Designing a nanobody against a bacterial GFA family protein

A tryptophan ends the chain of the target, a bacterial GFA family protein, and lies in the site addressed here, along with a second tryptophan, a short helix and several strands. The binder is a nanobody (VHH). All structures and outcomes below come from computation, and no affinity has been measured.

Target sequence: MSETTPLKGSCHCGATTFEVTSPPKEVTRCNCTFCTKRGPLWAYYDPEQVKFTRREQVGTYDRNAPVAHHHCQTCGCGTWTDTPVWENNAPVPGKFKVGINSRLFDDFNLDAVRVVFLDGRNLW

Starting nanobody: QVQLVESGGGLVQAGGSLRLSCAASGSDLEYYTVGWYRQAPGKQRELVAAIIFFGFVNYADSVKGRFTLSRDNAKNTVYLQMNSLKPEDTAVYYCNVKDYRQYWGQGTQVTVSS

Structure prediction before any mutation:
């Protein structure tokens, strides 16, 4: 299978669906209290690499600033984040990374992908 | 396995500047947390600065405004620009890559004379 084939994903109920340009080479596990409680494995993309094909009943949790955490209000899945890009120790206006919860990818062997650790509890 | 090579240390007079480099091989640094720690004789190793992949930098209070951490993904290298150096900045500086394990460089000595 070509690794450049677009990868699709969805929340459990299908209210949020998306495609990314290629499978992630790595996923990130963060140990901050929010990520520890929710359990995502983040695949990060530039916004142009992600196409949302359906976005219904989206909730946003904003108490983990500066990261916006989205979820499906119907099925409860954590779905994606908008994470600012930082330069010169300040967020760059209009520049974001999209964090996809890779648990939501269809037909992706999450057990085989490299997991990178982020010490968000101490460094964020 | 990640291998880390530090450079840029040396002797400098107070008020001077140095730029430390940490070049990595074996993995792309882009998605890792990369940082600098320092250890003075008889003291515990302490965080100086760490950068996460989207560019946020956590600086120790003692170095804020004087040190700048940056990443050059094309060169797979992280830089620590140290300005307005003080004698209390004297230490061995270690590059660190944080995964489930921590990977450390061999250290580079920085000595700031008064």
């Amino acid at each position: 299978m070509s690794e450049t084939t677009p990868l699709k994903g969805s929340c459990h109920c299908g209210a949020t669906t998306f495609e990314v340009t290629s499978p992630p080479k790595e996923v990130t596990r963060c140990n901050c209290t929010f990520c520890t409680k929710r359990g995502p494995l983040w695949a990060y993309y530039d916004p142009e690499q992600v196409k949302f094909t359906r976005r219904e009943q989206v909730g946003t949790y904003d108490r983990n600033a500066p990261v916006a955490h989205h979820h499906c209000q119907t099925c409860g899945c954590g779905t994606w984040t908008d994470t600012p890009v930082w330069e010169n120790n300040a967020p760059v206006p209009g520049k974001f990374k999209v964090g996809i919860n890779s648990r939501l990818f269809d037909d992706f062997n999450l057990d085989a992908v490299r997991v990178v650790f982020l010490d968000g509890r101490n460094l964020w | 396995q990640v291998q880390l090579v530090e450079s840029g240390g040396g002797l400098v007079q107070a008020g001077g500047s140095l730029r430390l480099s940490c070049a990595a091989s074996g993995s792309d640094l882009e998605y890792y947390t990369v940082g600098w720690y320092r250890q003075a004789p008889g003291k515990q190793r302490e965080l100086v600065a760490a950068i996460i992949f989207f560019g946020f930098v956590n600086y120790a209070d003692s170095v804020k405004g004087r040190f700048t951490l940056s990443r050059d993904n094309a060169k797979n290298t992280v830089y620590l620009q140290m300005n307005s150096l003080k004698p209390e900045d004297t230490a061995v500086y270690y590059c660190n890559v944080k995964d489930y394990r921590q990977y450390w460089g061999q250290g580079t000595q920085v000595t700031v004379s008064s």

Residues are numbered sequentially along each chain, without an antibody numbering scheme. Every mutation is in the binder, and each variant is built on and compared with the incumbent, the best design so far. At the outset, CDR1 lies by the target's E26, R114 and V116. CDR2 meets its two tryptophans, W86 and W124, and its leucines L118 and L123, while CDR3 runs along its V115, F117 and D119.

What is the predicted consequence of A50G/F53D for target engagement? Probably no change, so the incumbent stays. In CDR2, A50 rests against the target's L123, which glycine only grazes. F53 lies against the target's Y44 and K97, whereas aspartate contacts L118. CDR1 rearranges too: Y32 loses its target contacts, while Y31 and T33 gain backbone hydrogen bonds to the target's F117. These gains may offset the losses.

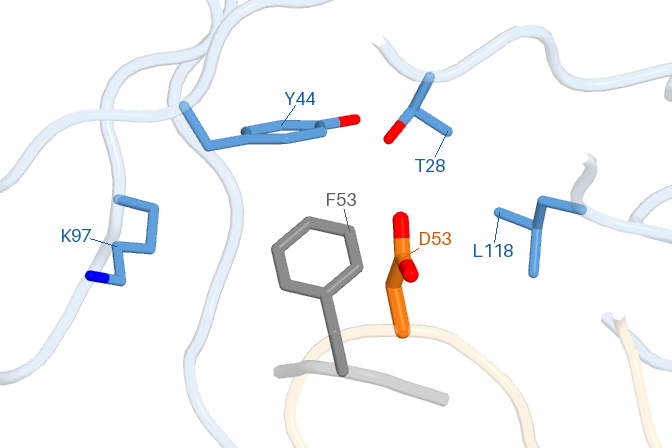
F53D, with the old side chain in gray, the new one in orange and the target's T28, Y44, K97 and L118 in blue. Here and below, any dashes link polar atoms that lie close in one sampled model; the text counts only contacts that most of the models share.

Would you classify F53D/N58Y as affinity-enhancing, affinity-reducing or neutral? Strongly affinity-reducing, by prediction, and no reliable binding arrangement emerges. In the incumbent, N58 of CDR2 hydrogen-bonds to the backbone of the target's N122 and L123. Tyrosine is much longer and lacks the amide that makes those bonds. Since F53D was tolerated beside A50G, suspicion falls on N58Y, though it is not tested alone.

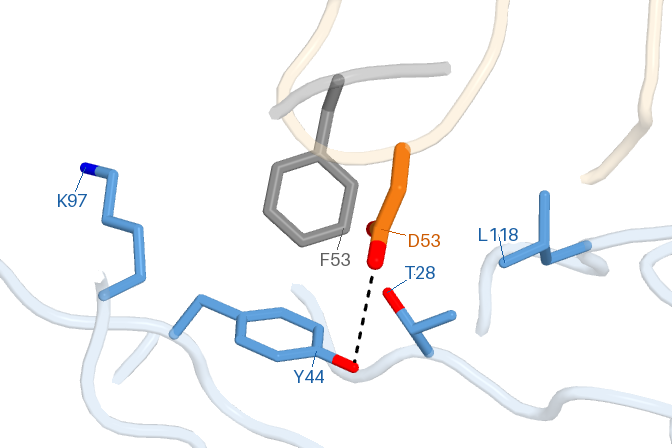
F53D beside the target's T28, Y44, K97 and L118.

Is Y32Q/F54Y predicted to strengthen or weaken binding? Predicted to weaken it greatly, leaving the nanobody's placement uncertain. Y32 in CDR1 hydrogen-bonds to the target's R114 and leans on V116. F54 in CDR2 sits against the target's T83 and W124, with its backbone bonded to that of W86. The variant removes one ring and makes the other more polar, and either could be responsible.

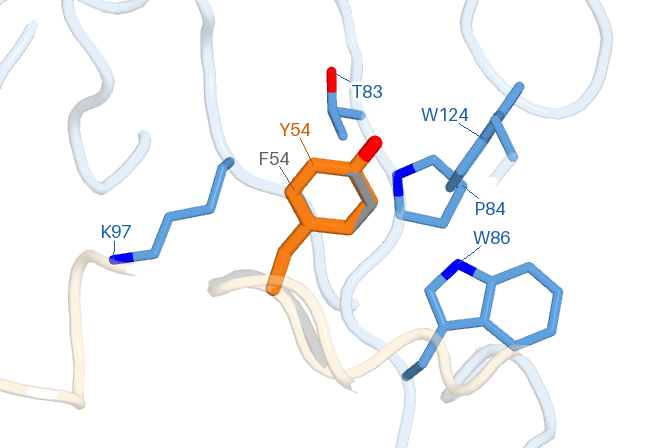
F54Y among the target's T83, P84, W86, K97 and W124.

Does G55D give a better, worse or equivalent binder? A predicted equivalent, which is not kept. G55 in CDR2 merely brushes the target's W86, and aspartate merely brushes N89, so this position seems peripheral enough to accept a charge. Elsewhere, Y31 takes over from Y32 against the target's R114 and V116, suggesting that CDR1 can settle in more than one way.

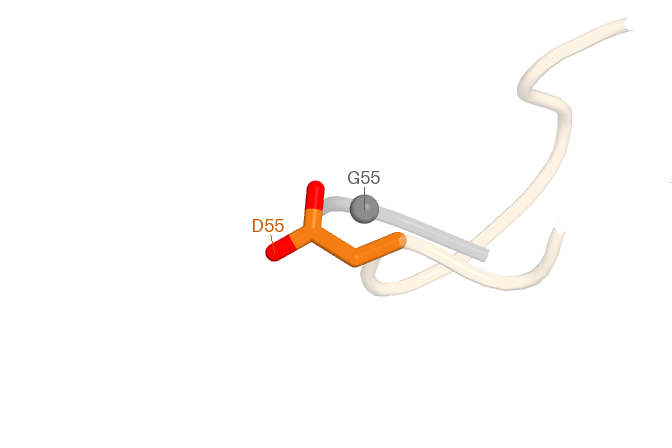
G55D, with the old binder laid onto the new pose and no target residue near enough to draw.

Is V57A likely to make the binder stickier? No, predicted binding is unchanged and the incumbent stands. Valine and alanine at this CDR2 position both make only glancing contact with the target's N89, so trimming the side chain probably sacrifices little. The salt bridge from the binder's D99 to the target's R114 also disappears at no evident cost, hinting that it is dispensable.

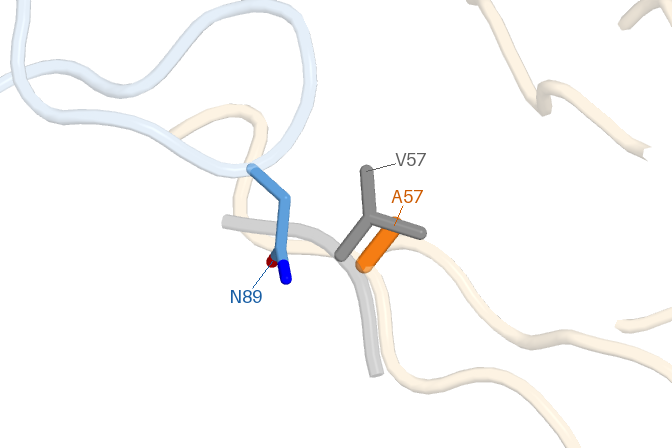
V57A next to the target's N89.

How should F54P/N58Y affect target engagement? Engagement is predicted to be far weaker, with no dependable model of the complex. Proline removes the ring that lies against the target's T83 and W124. It also constrains the loop and lacks a backbone NH, which could disturb the pairing with the target's W86. Tyrosine again replaces the amide at 58, so the two effects cannot be separated.

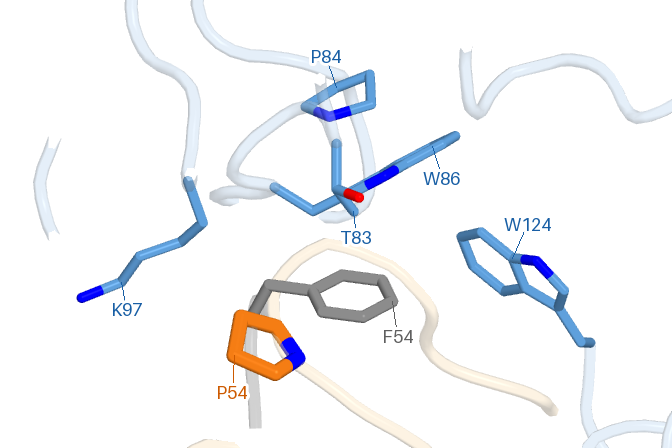
F54P, with the variant laid onto the earlier design's pose, near the target's T83, P84, W86, K97 and W124.

Is Y32Q/F56M affinity-enhancing, affinity-reducing or neutral? Affinity-reducing in the prediction, which cannot place the binder with assurance. F56 in CDR2 touches both target tryptophans, W86 and W124, and flexible methionine may be a poor substitute for a flat ring there. Glutamine also removes the ring of Y32 from the target's V116, so neither mutation can be singled out.

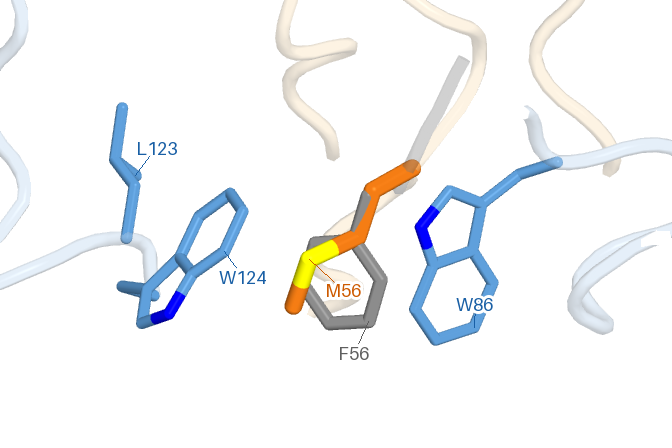
F56M beside the target's W86, L123 and W124.

Should I52Y/D99L strengthen or weaken binding? It is predicted to weaken it sharply, and no trustworthy complex results. I52 in CDR2 nestles against the target's L118 and W124, nonpolar surroundings where a tyrosine hydroxyl might find no partner. D99 in CDR3 pairs with the target's R114 and hydrogen-bonds to the backbone of F117, and a leucine side chain can do neither. Both are plausible causes.

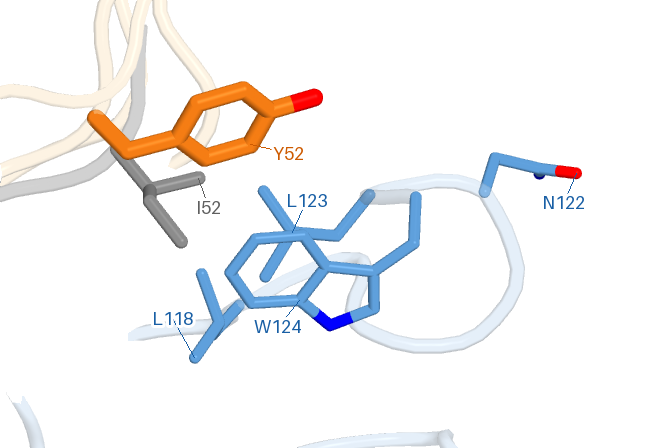
I52Y near the target's L118, N122, L123 and W124.

Is F54Y alone a better, worse or equivalent binder? A worse binder, as modelled, again without a well-defined placement. This variant isolates a single hydroxyl added to the ring that meets the target's T83 and W124. A reasonable inference is that the spot accommodates a polar tip badly, since shedding water is costly for a hydroxyl unless a new hydrogen bond repays it.

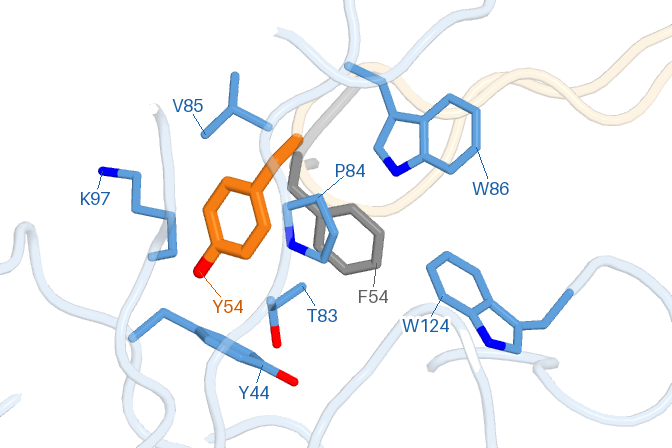
F54Y with the target's Y44, T83, P84, V85, W86, K97 and W124.

Is F53Y/F54Y likely to add stickiness? No, it is expected to be much less sticky, and its position on the target is unresolved. Both neighboring CDR2 rings gain hydroxyls, one by the target's Y44 and K97 and the other by T83 and W124. The drop exceeds that for F54Y alone, so F53Y apparently offers no rescue and may add to the harm.

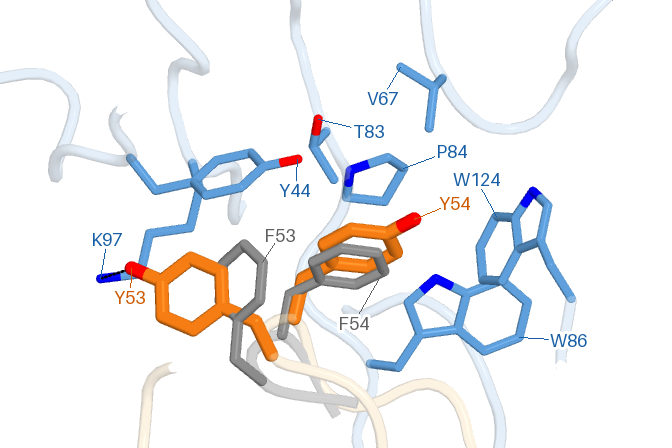
F54Y and F53Y near the target's Y44, T83, W86, K97 and W124.

What does N58P/Y59N do to target engagement? Probably much weaker engagement, with no credible arrangement predicted. Y59, at the end of CDR2, hardly reaches the target's N89, so it has little direct contact to lose. Proline at 58 removes the amide that bonds to the target's N122 and L123 backbone and may distort the binder's strand. That makes N58P the likelier cause, although this pair cannot prove it.

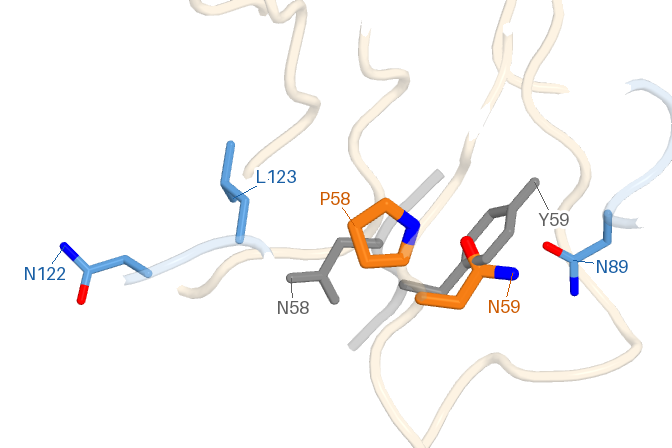
N58P and Y59N beside the target's N89, N122 and L123.

How would you classify Y31M: affinity-enhancing, affinity-reducing or neutral? Predicted to be affinity-enhancing, and it becomes the incumbent. Tyrosine at this CDR1 position lies against the target's E26, while methionine keeps that contact and also reaches Y44. Its flexible, nonpolar chain plausibly fits where a rigid ring cannot. The binder's I52 and F53 pick up the target's L123 and L118 respectively, although F54 slips off W124 and Y100 stops resting on R29.

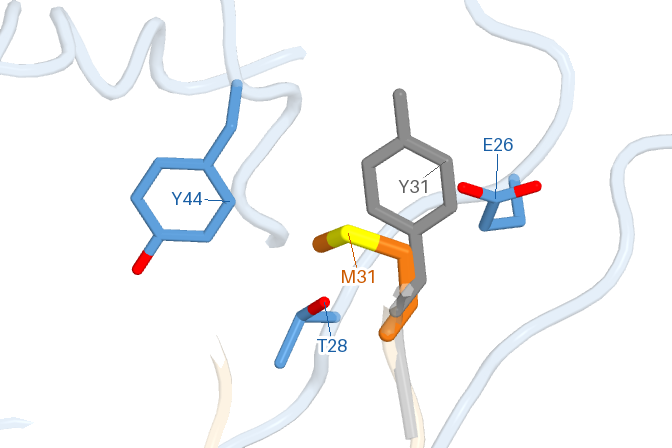
Y31M beside the target's E26, T28 and Y44.

Is I52F/F56Y predicted to strengthen or weaken binding? Predicted to strengthen it, and both mutations are carried forward with M31. F52 meets the same target residues as isoleucine, L118, L123 and W124, perhaps covering them more fully. Y56 keeps the contacts with the target's W86 and W124. The binder's F54 now touches both tryptophans as well, though F53 leaves L118. A tighter aromatic cluster may explain the gain, but the credit belongs to the pair.

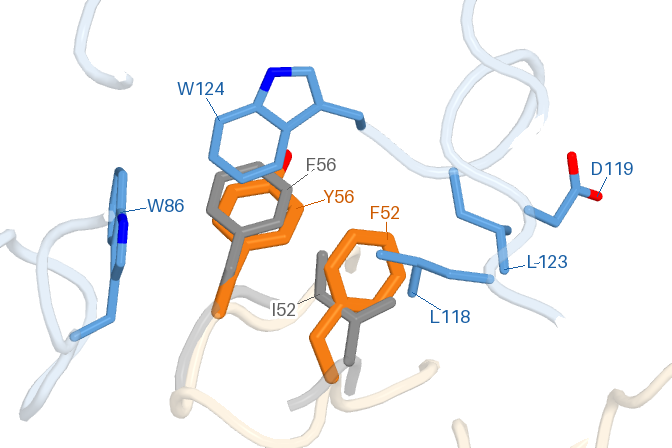
I52F and F56Y against the target's W86, L118, D119, L123 and W124.

Does M31Y/K98Y make a better, worse or equivalent binder? A worse one, by prediction, so it is set aside. Restoring tyrosine at 31 gives up the contact with the target's Y44, reversing an earlier gain. In CDR3, K98 forms a salt bridge with the target's D119. Tyrosine substitutes a neutral hydrogen bond and leans on F117, while the neighboring binder residue D99 loses its bond to the F117 backbone. Both mutations may contribute.

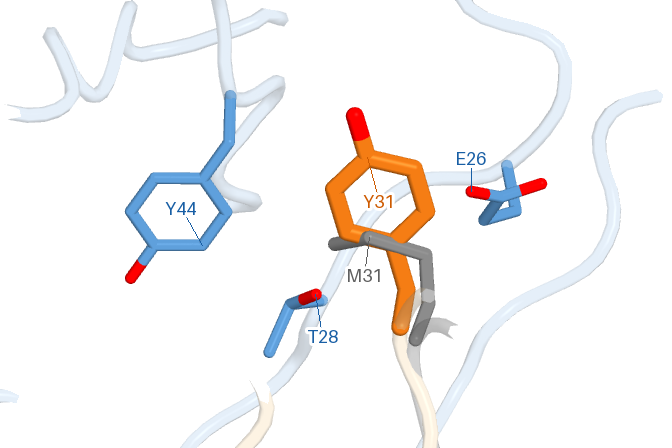
M31Y beside the target's E26, T28 and Y44.

Is F52L/F54W likely to make the binder stickier? No, likely less sticky, and the incumbent stays. Leucine still touches the target's L118, L123 and W124, but with a smaller surface. Tryptophan at 54 retains T83, W124 and the backbone bond to W86 on the target, and reaches Y44 and L118, yet no longer lies against W86. The larger ring can evidently be housed, but the pair may fit the cluster less snugly.

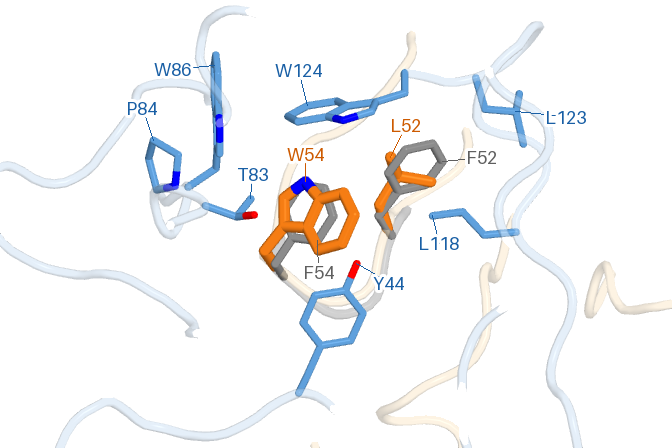
F54W and F52L among the target's Y44, T83, W86, L118, L123 and W124.

What consequence does Y59L/K98Y have for target engagement? Probably weaker engagement, so neither mutation is retained. Leucine at 59 gives up only a faint contact with the target's N89. Tyrosine at 98 rests on the target's F117 and abandons D119 and L123. In addition, the binder's D99 and Y100 lose their hydrogen bonds to the target's F117 and R29. The loss of these polar links along CDR3 may account for the decline.

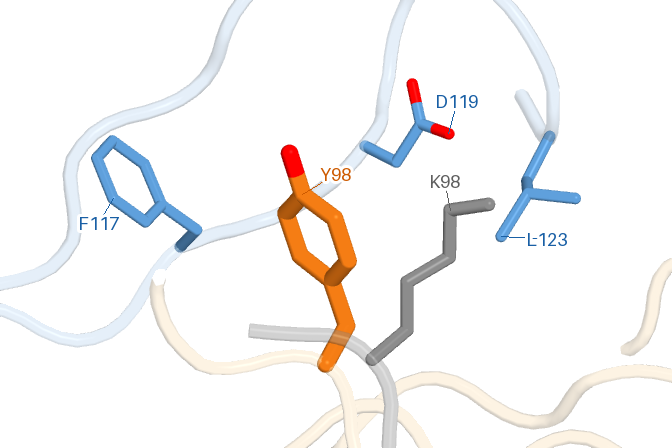
K98Y near the target's F117, D119 and L123.

Is V34L/R101E affinity-enhancing, affinity-reducing or neutral? Affinity-enhancing, as computed, and it becomes the incumbent. Neither position 34 in CDR1 nor 101 in CDR3 touches the target consistently, before or after. The only new contact has the binder's Y32 leaning on the target's R114. The contacts do not really explain this result, though subtle loop positioning or the shift toward negative charge could be involved.

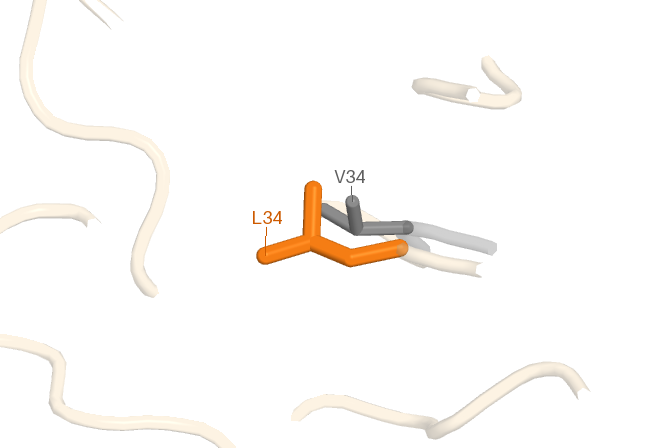
V34L, with no target residue close enough to draw.

Is K98Y/Q102N predicted to strengthen or weaken binding? Neither; predicted binding stays about the same and the incumbent remains. Position 102 in CDR3 stays clear of the target. Y98 forfeits the salt bridge but spreads across the target's F117, L118 and D119, while the binder's M31 and L47 gain contacts with V116 and L123. This may balance the losses, which again include the bond from the binder's D99 to the target's F117.

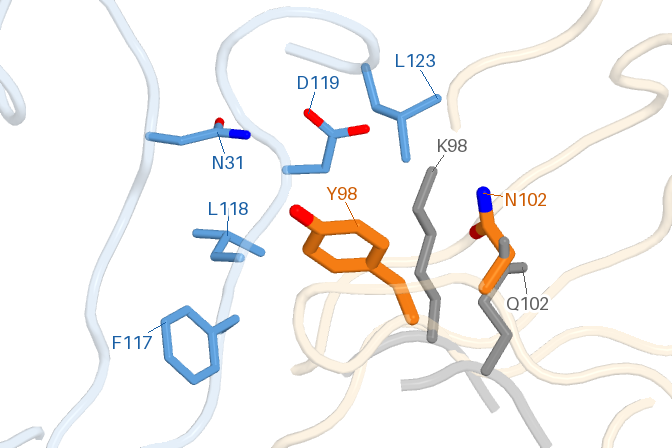
K98Y and Q102N with the target's N31, F117, L118, D119 and L123.

The best design overall carries Y31M/V34L/I52F/F56Y/R101E. Its predicted binding is far better than that of the starting nanobody, and its interface is modelled with confidence.

Final nanobody: QVQLVESGGGLVQAGGSLRLSCAASGSDLEMYTLGWYRQAPGKQRELVAAIFFFGYVNYADSVKGRFTLSRDNAKNTVYLQMNSLKPEDTAVYYCNVKDYEQYWGQGTQVTVSS

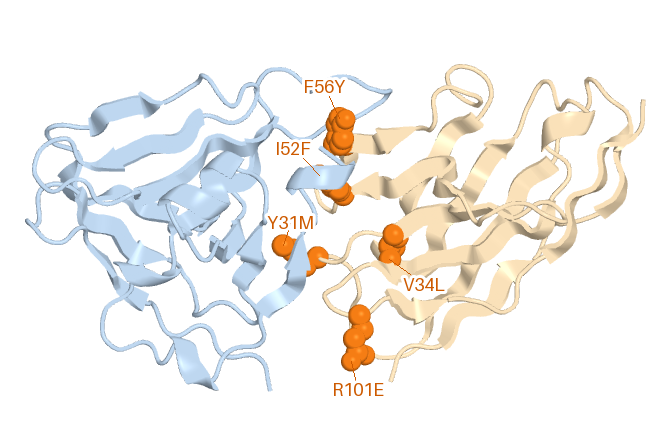
The whole final complex, with the target in pale blue, the binder in pale orange and the side chains that differ from the start as orange spheres.

The predictions favor, above all, an aromatic CDR2 covering the target's W86, L118, L123 and W124. That means phenylalanine at binder positions 52 and 54 and tyrosine at 56, with the backbone of 54 paired to the target's W86. They also favor flexible methionine at 31 against the target's E26 and Y44, and retain Y32 against R114 and V116. L34 and E101 help as a pair, for unclear reasons.

Polar contacts frame this patch. The favored design keeps N58 bonded to the target's L123 backbone, D99 bonded to the F117 backbone and K98 paired with D119, while Y100 lies on the target's V115 and F117. Binder positions 55 and 57 appear tolerant, and 50 and 53 can change together without predicted loss.

The clearest thing to avoid is tyrosine at 54, which lowers predicted binding by itself. Evidence from paired mutations also argues against replacing N58 or Y32, against proline at 54 or 58, and against the combinations I52Y/D99L and F52L/F54W. Tyrosine at 98 is at best neutral in the pairs tried, so the predictions favor keeping lysine opposite the target's D119.